# Design review: an antibody Fv against an EF-Tu/IF-2/RF-3 family GTPase

The target is a gammaproteobacterial GTPase of the EF-Tu/IF-2/RF-3 family, or possibly one domain of it. The site spans several strands and their adjoining loops, mixing hydrophobic and charged side chains.

Target sequence: IPEPERAIDKPFLMPVEDVFSISGRGTVVTGRIERGVIKVGDEIEIVGIRPVQKTTVTGVEMFRKLLDQGQAGDNAGLLLRGTKLD

Starting Fv: VH: QVQLQETGGGLVQPGGSMKISCVTSGFGFKNLTSSWVRQSPGKGLEWVAEILNKLYGYTTYYAPSVKGRFTVSRDDSQNMVYLQMNNLRAEDTGIYYCAQYPPFSRGMDYWGQGTTVTVSS VL: DIVLTQTPLTLPVSPGQRATISCRASQSLLYNGYNSLNWYQQKPGQPPKLLVHAASNLESGVPARFSGSGSGTDFTLTIHPVEPEDFATYYCQQSNDYPWTFGGGTKLEIK

The target's strands contribute residues such as Phe20, Arg25, Val28 and Glu61, beside a loop running from Phe63 to Asp68. Binder residues carry a VH or VL label and are numbered sequentially along each chain, not by an antibody scheme. All structures and changes in binding described here are computed predictions, not measurements.

## Step 1: VH Y101N and VL N32W

VH Y101N with VL N32W is predicted to be highly unfavorable for binding. In the starting design, our first incumbent, VH Tyr101 lies against target Arg64 and hydrogen-bonds to it, while VL Asn32 bonds to the backbone of target Leu66. The variant cannot be placed reliably, so its contacts are unknown, and either change could be responsible.

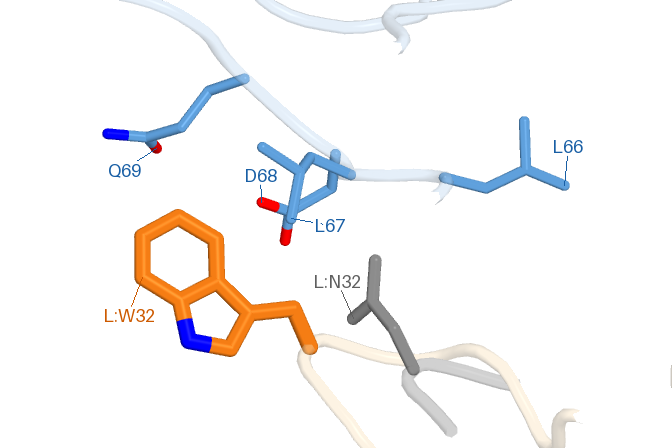
VL N32W near target Leu66, Leu67 and Asp68, with the old side chain gray, the new one orange and target residues blue. These views use one predicted model apiece and draw its polar contacts as dashes; some don't hold up in repeat predictions, and the text doesn't count them.

## Step 2: VH L55F and VH F104Y

Together, VH L55F and VH F104Y greatly weaken predicted binding. VH Leu55 in CDR-H2 rests on target Thr30, Gly31, Asn75 and Ala76, and VH Phe104 in CDR-H3 sits among Val28, Leu66, Leu78 and Leu79. Both changes add bulk where the chains already meet, and no dependable pose emerges.

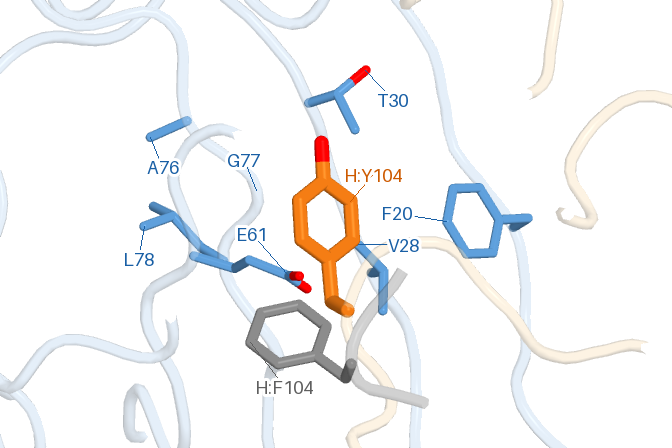
VH F104Y with target Phe20, Val28, Glu61 and Leu78.

## Step 3: VH F104Y

With VH F104Y alone, the binder is expected to hold the target far less firmly. VH Phe104 fills a largely hydrophobic patch while its backbone hydrogen-bonds to target Arg25 and Glu61. One added hydroxyl is enough to leave the complex uncertain, which suggests that the patch lacks room or a polar partner for it.

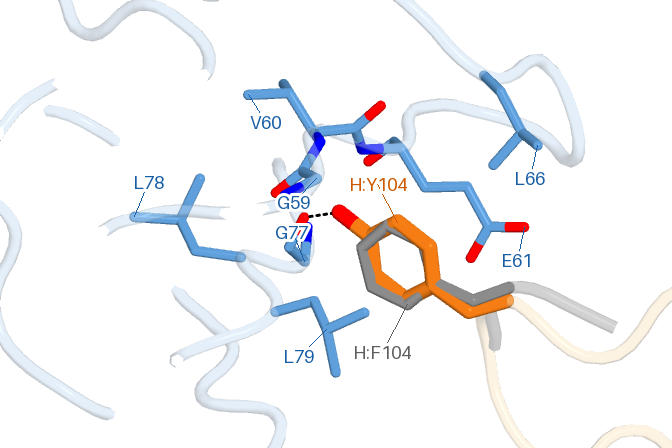
VH F104Y with target Gly59, Val60, Leu66 and Leu79.

## Step 4: VH Y56V

VH Y56V is computed to be strongly unfavorable for binding. The CDR-H2 tyrosine hydrogen-bonds to the target backbone at Glu61 and Phe63 and leans on Met62, Phe63 and Asn75. The valine variant has no trustworthy placement. A short, branched, nonpolar side chain probably replaces those contacts poorly in this design.

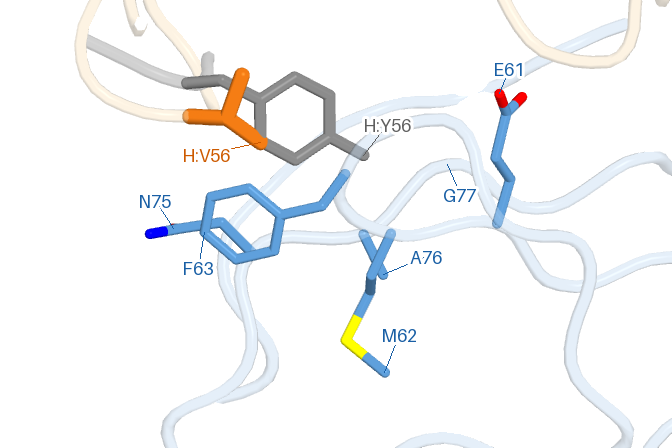
VH Y56V beside target Glu61, Met62, Phe63 and Asn75.

## Step 5: VH G28L and VL S36Y

VH G28L with VL S36Y improves predicted binding. Neither original residue touches the target consistently. Now VH Leu28 in CDR-H1 meets target Phe20, while VL Tyr36 in CDR-L1 lies along Lys65 and hydrogen-bonds to the Leu66 backbone. VL Asn96 also gains a bond to Lys65, and VH Arg106 loses its close approach to the like-charged target Arg64.

The longer side chains appear to reach unused surface, though their shares of the gain cannot be separated. Both are carried forward.

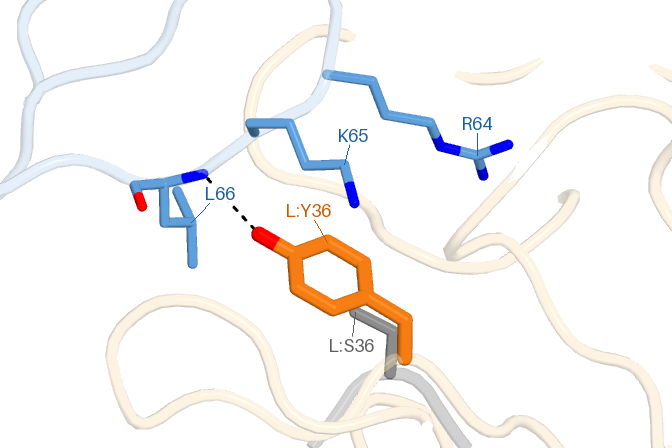
VL S36Y beside target Arg64, Lys65 and Leu66.

## Step 6: VL Y31I

With VL Y31I, the modelled binder holds the target much less firmly than the new incumbent does. VL Tyr31 in CDR-L1 rests against target Lys65, which isoleucine only grazes. Hydrogen bonds from VL Asn32 to Leu66 and VL Asn96 to Lys65 disappear, although VL Ser95 gains a backbone bond to Lys65. The ring may help seat this target loop against the light chain.

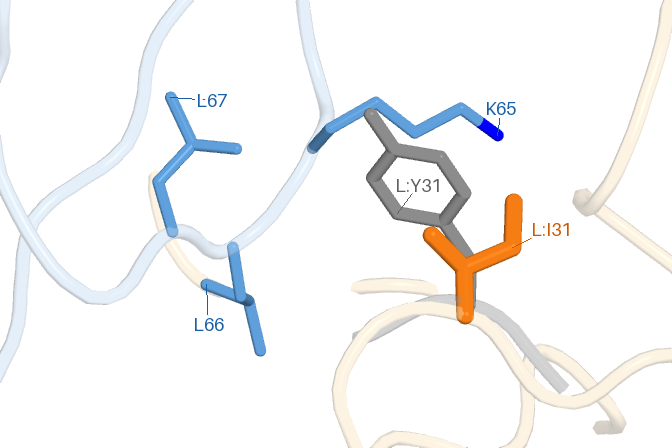
VL Y31I beside target Lys65, Leu66 and Leu67.

## Step 7: VH Y56L and VH F104M

VH Y56L with VH F104M is predicted to be very unfavorable for binding. Leucine lacks the hydroxyl that VH Tyr56 offers the target backbone, and flexible methionine may fill the patch around target Val28 and Leu79 less well than a flat ring. Without a credible pose, neither explanation can be checked.

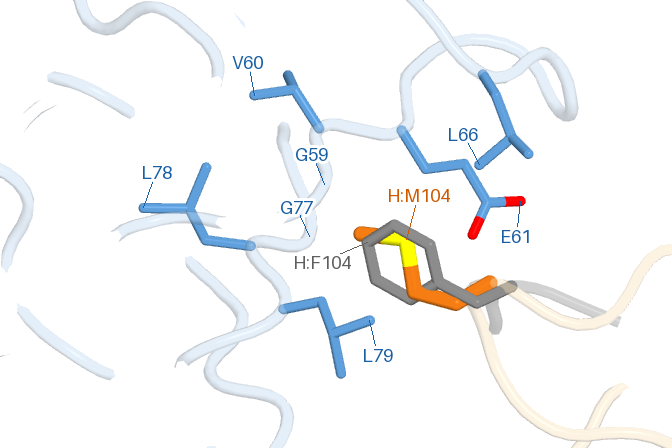
VH F104M with target Val60, Leu66, Leu78 and Leu79.

## Step 8: VH N31I and VL H53D

VH N31I with VL H53D strengthens computed binding. In CDR-H1, VH Ile31 trades a hydrogen bond to target Asp18 for packing against it and keeps contact with Phe20. In the framework, VL Asp53 turns a hydrogen bond to target Arg25 into a salt bridge, and VH Ser105 gains a bond to the same arginine. Charge pairing, nonpolar packing or both could explain the gain. Both changes join the incumbent.

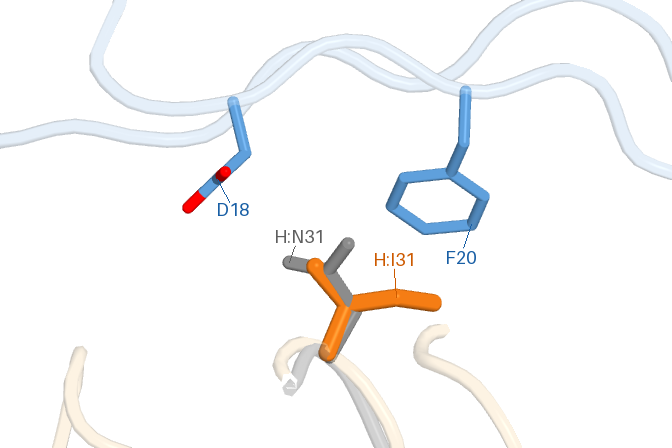
VH N31I beside target Asp18 and Phe20.

## Step 9: VL N96L

With VL N96L, the binder is expected to hold the target about as firmly. This CDR-L3 position loses its side-chain hydrogen bond to target Lys65 but keeps its backbone one, so the amide seems to add little. The incumbent retains asparagine.

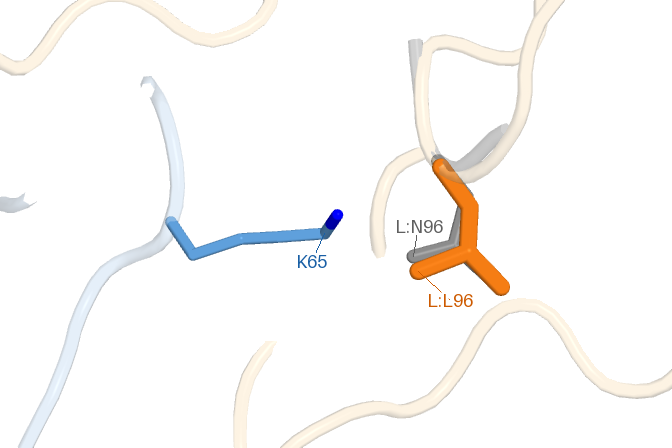
VL N96L beside target Lys65.

## Step 10: VH S105Y and VL S95D

VH S105Y with VL S95D is unfavorable for predicted binding. VH Ser105 in CDR-H3 hydrogen-bonds to target Arg25 and, through its backbone, to Arg64. Tyrosine gives up both and settles against Ile22. VL position 95 in CDR-L3 only brushes the target before and after, so the lost serine bonds are the likelier cause, though this is not isolated.

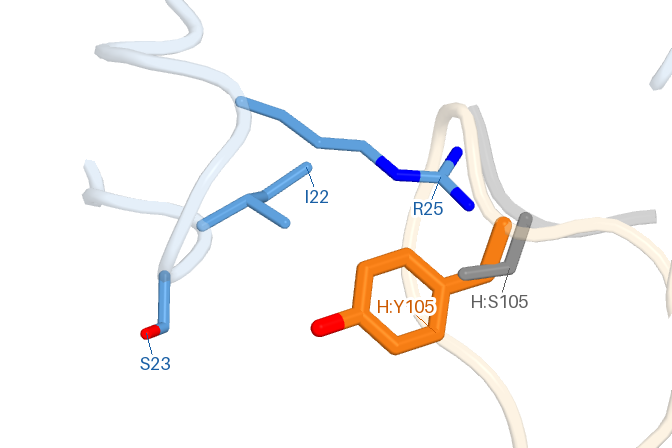
VH S105Y near target Ile22, Ser23 and Arg25.

## Step 11: VH Y56R and VL S95T

VH Y56R with VL S95T sharply weakens modelled binding. VH Arg56 still bonds to the target backbone, at Glu61 and now Asn75, but the tyrosine's packing is gone, and VH Leu52 also loses touch with Phe63. VL Thr95 gains contact with target Arg64. Uncovering Phe63 plausibly costs more than the new contacts return.

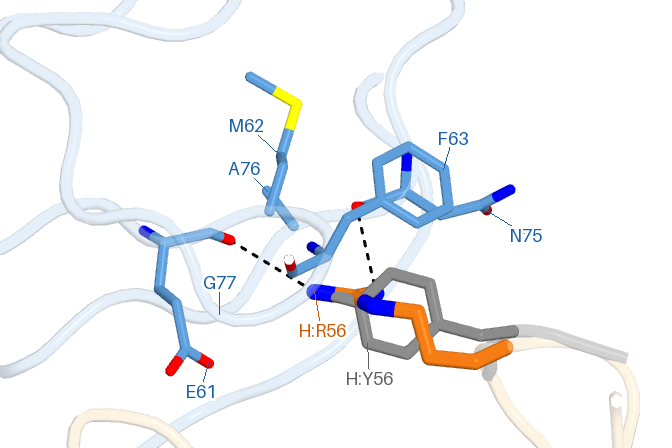
VH Y56R beside target Glu61, Phe63 and Asn75.

## Step 12: VL N32G and VL Y36R

With VL N32G and VL Y36R, the predicted hold on the target is far looser. Both original CDR-L1 residues hydrogen-bond to the backbone of target Leu66. Glycine removes one bonding side chain, and arginine would bring positive charge near target Arg64 and Lys65. Either could hurt, but the variant's position is too uncertain to tell.

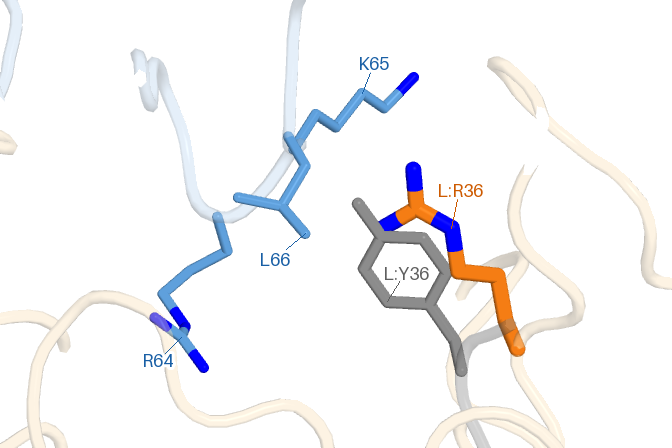
VL Y36R near target Arg64, Lys65 and Leu66.

## Step 13: VL Y31S and VL D53F

VL Y31S with VL D53F is computed to be unfavorable for binding. VL Ser31 scarcely reaches target Lys65, where the tyrosine lay. VL Phe53 touches target Arg25 but cannot form the salt bridge, and VH Ser105 loses its bond to that arginine too. Both losses may contribute.

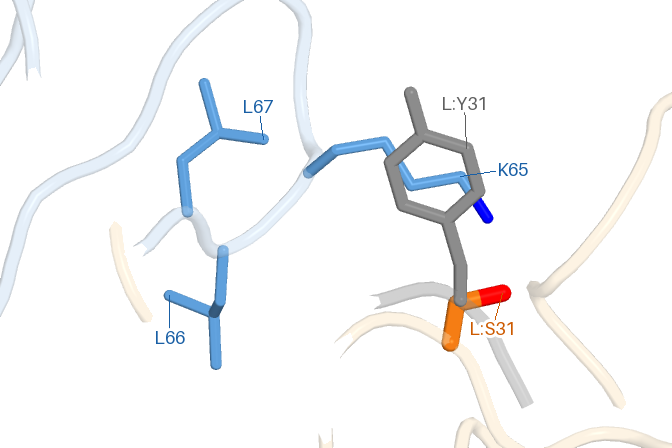
VL Y31S beside target Lys65, Leu66 and Leu67.

## Step 14: VH N53I

VH N53I improves predicted binding and enters the incumbent. Neither asparagine nor isoleucine at this CDR-H2 position makes lasting contact with the target, so the contacts do not explain the gain.

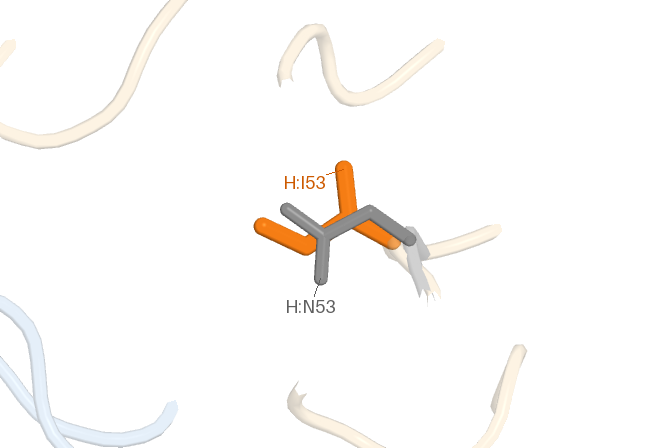
VH N53I, with no target residue near enough to draw.

## Step 15: VH Y56N and VH P103L

With VH Y56N and VH P103L, the binder is expected to hold the target more firmly. VH Asn56 loses the tyrosine's bonds to the target backbone but stays against Phe63. In CDR-H3, VH Leu103 keeps the proline's contact with target Val28 and exchanges Phe20 for Glu61. VH Arg106 gains a salt bridge to Glu61 and a bond to the Arg64 backbone, and VH Thr33 now touches Arg64.

Replacing proline may let CDR-H3 settle differently, but neither change is tested alone. Both are kept, showing that VH Tyr56 is replaceable in this combination.

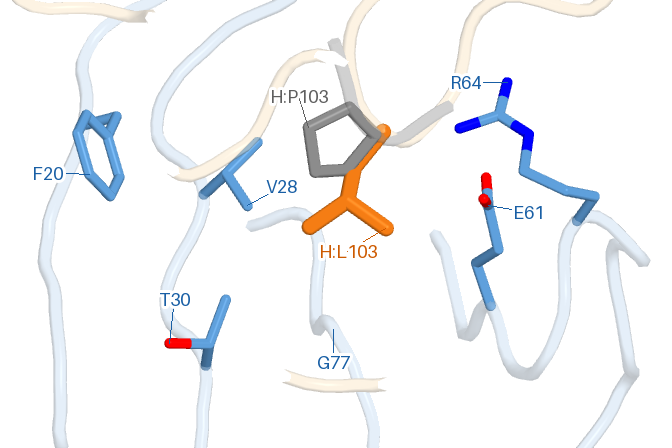
VH P103L with target Phe20, Val28, Glu61 and Arg64.

## Step 16: VH L103M and VH S105M

VH L103M with VH S105M is unfavorable for modelled binding. VH Met103 stays on target Glu61 but leaves Val28 for Gly77. VH Met105 lies against Arg25 without either of the serine's hydrogen bonds. Backbone bonds from VH Pro102 to Arg64 and VH Phe104 to Arg25 also vanish, suggesting that the pair disturbs how CDR-H3 sits.

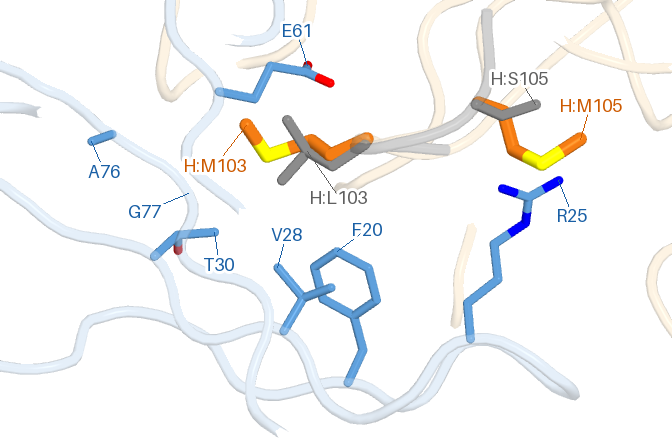
VH L103M and VH S105M with target Arg25, Val28, Glu61 and Gly77.

## Step 17: VH L55D

VH L55D weakens predicted binding. The leucine covers target Thr30, Asn75 and Ala76, whereas aspartate abandons that packing and approaches the like-charged Glu17. Farther away, the VL Asp53 salt bridge to Arg25 and the VH Pro102 backbone bond to Arg64 are lost, while VH Tyr101 gains a bond to Arg64. Lost packing and repulsion probably both matter.

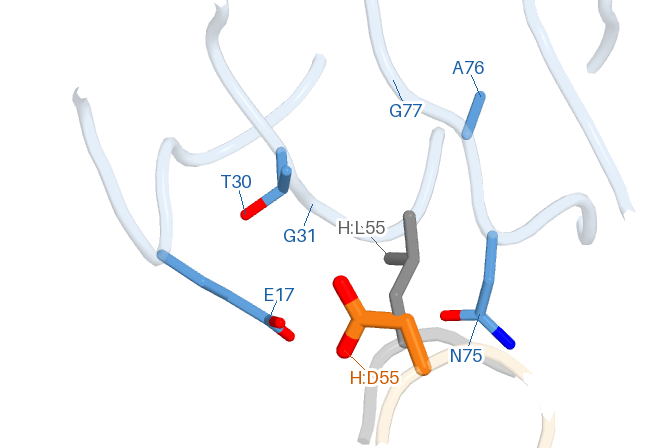
VH L55D near target Glu17, Thr30, Asn75 and Ala76.

## The resulting design

The best design is the incumbent from step 15, predicted to bind far better than the start. It carries VH G28L, N31I, N53I, Y56N and P103L, with VL S36Y and H53D.

Final Fv: VH: QVQLQETGGGLVQPGGSMKISCVTSGFLFKILTSSWVRQSPGKGLEWVAEILIKLNGYTTYYAPSVKGRFTVSRDDSQNMVYLQMNNLRAEDTGIYYCAQYPLFSRGMDYWGQGTTVTVSS VL: DIVLTQTPLTLPVSPGQRATISCRASQSLLYNGYNYLNWYQQKPGQPPKLLVDAASNLESGVPARFSGSGSGTDFTLTIHPVEPEDFATYYCQQSNDYPWTFGGGTKLEIK

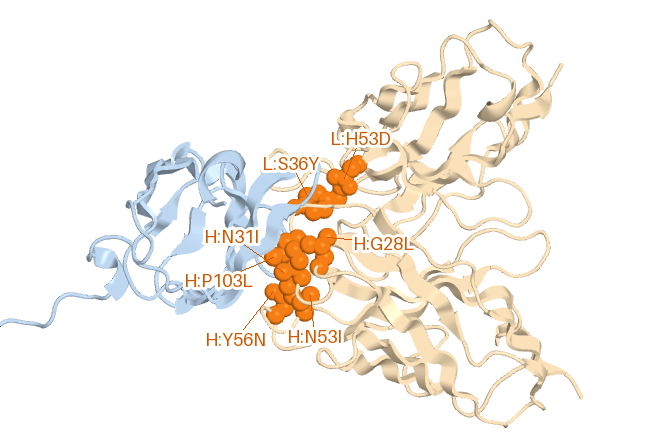
The final complex, with the target pale blue, the binder pale orange and side chains that differ from the start as orange spheres.

## What this target wants from a binder

The predictions favor phenylalanine at VH 104 in the hydrophobic patch around target Val28, Leu78 and Leu79, where even tyrosine fares badly. Paired changes suggest flanking it with leucine at VH 103 and a small hydrogen-bonding residue at VH 105. They also support nonpolar side chains at VH 28 and 31 over target Phe20, and an acid at VL 53 facing Arg25.

Along target Lys65 and Leu66, the favored designs present VL Tyr31 and VL Tyr36 for packing, with VL Asn32 and VL Tyr36 bonding to the backbone. In CDR-H2, they have leucine at VH 55, isoleucine at VH 53 for reasons unknown, and a residue at VH 56 that stays against target Phe63.

The predictions argue against an acid at VH 55, valine at VH 56 and loss of the ring at VL 31. On the weaker evidence of paired changes, they also discourage bulk at VH 105 and arginine at VH 56 or VL 36.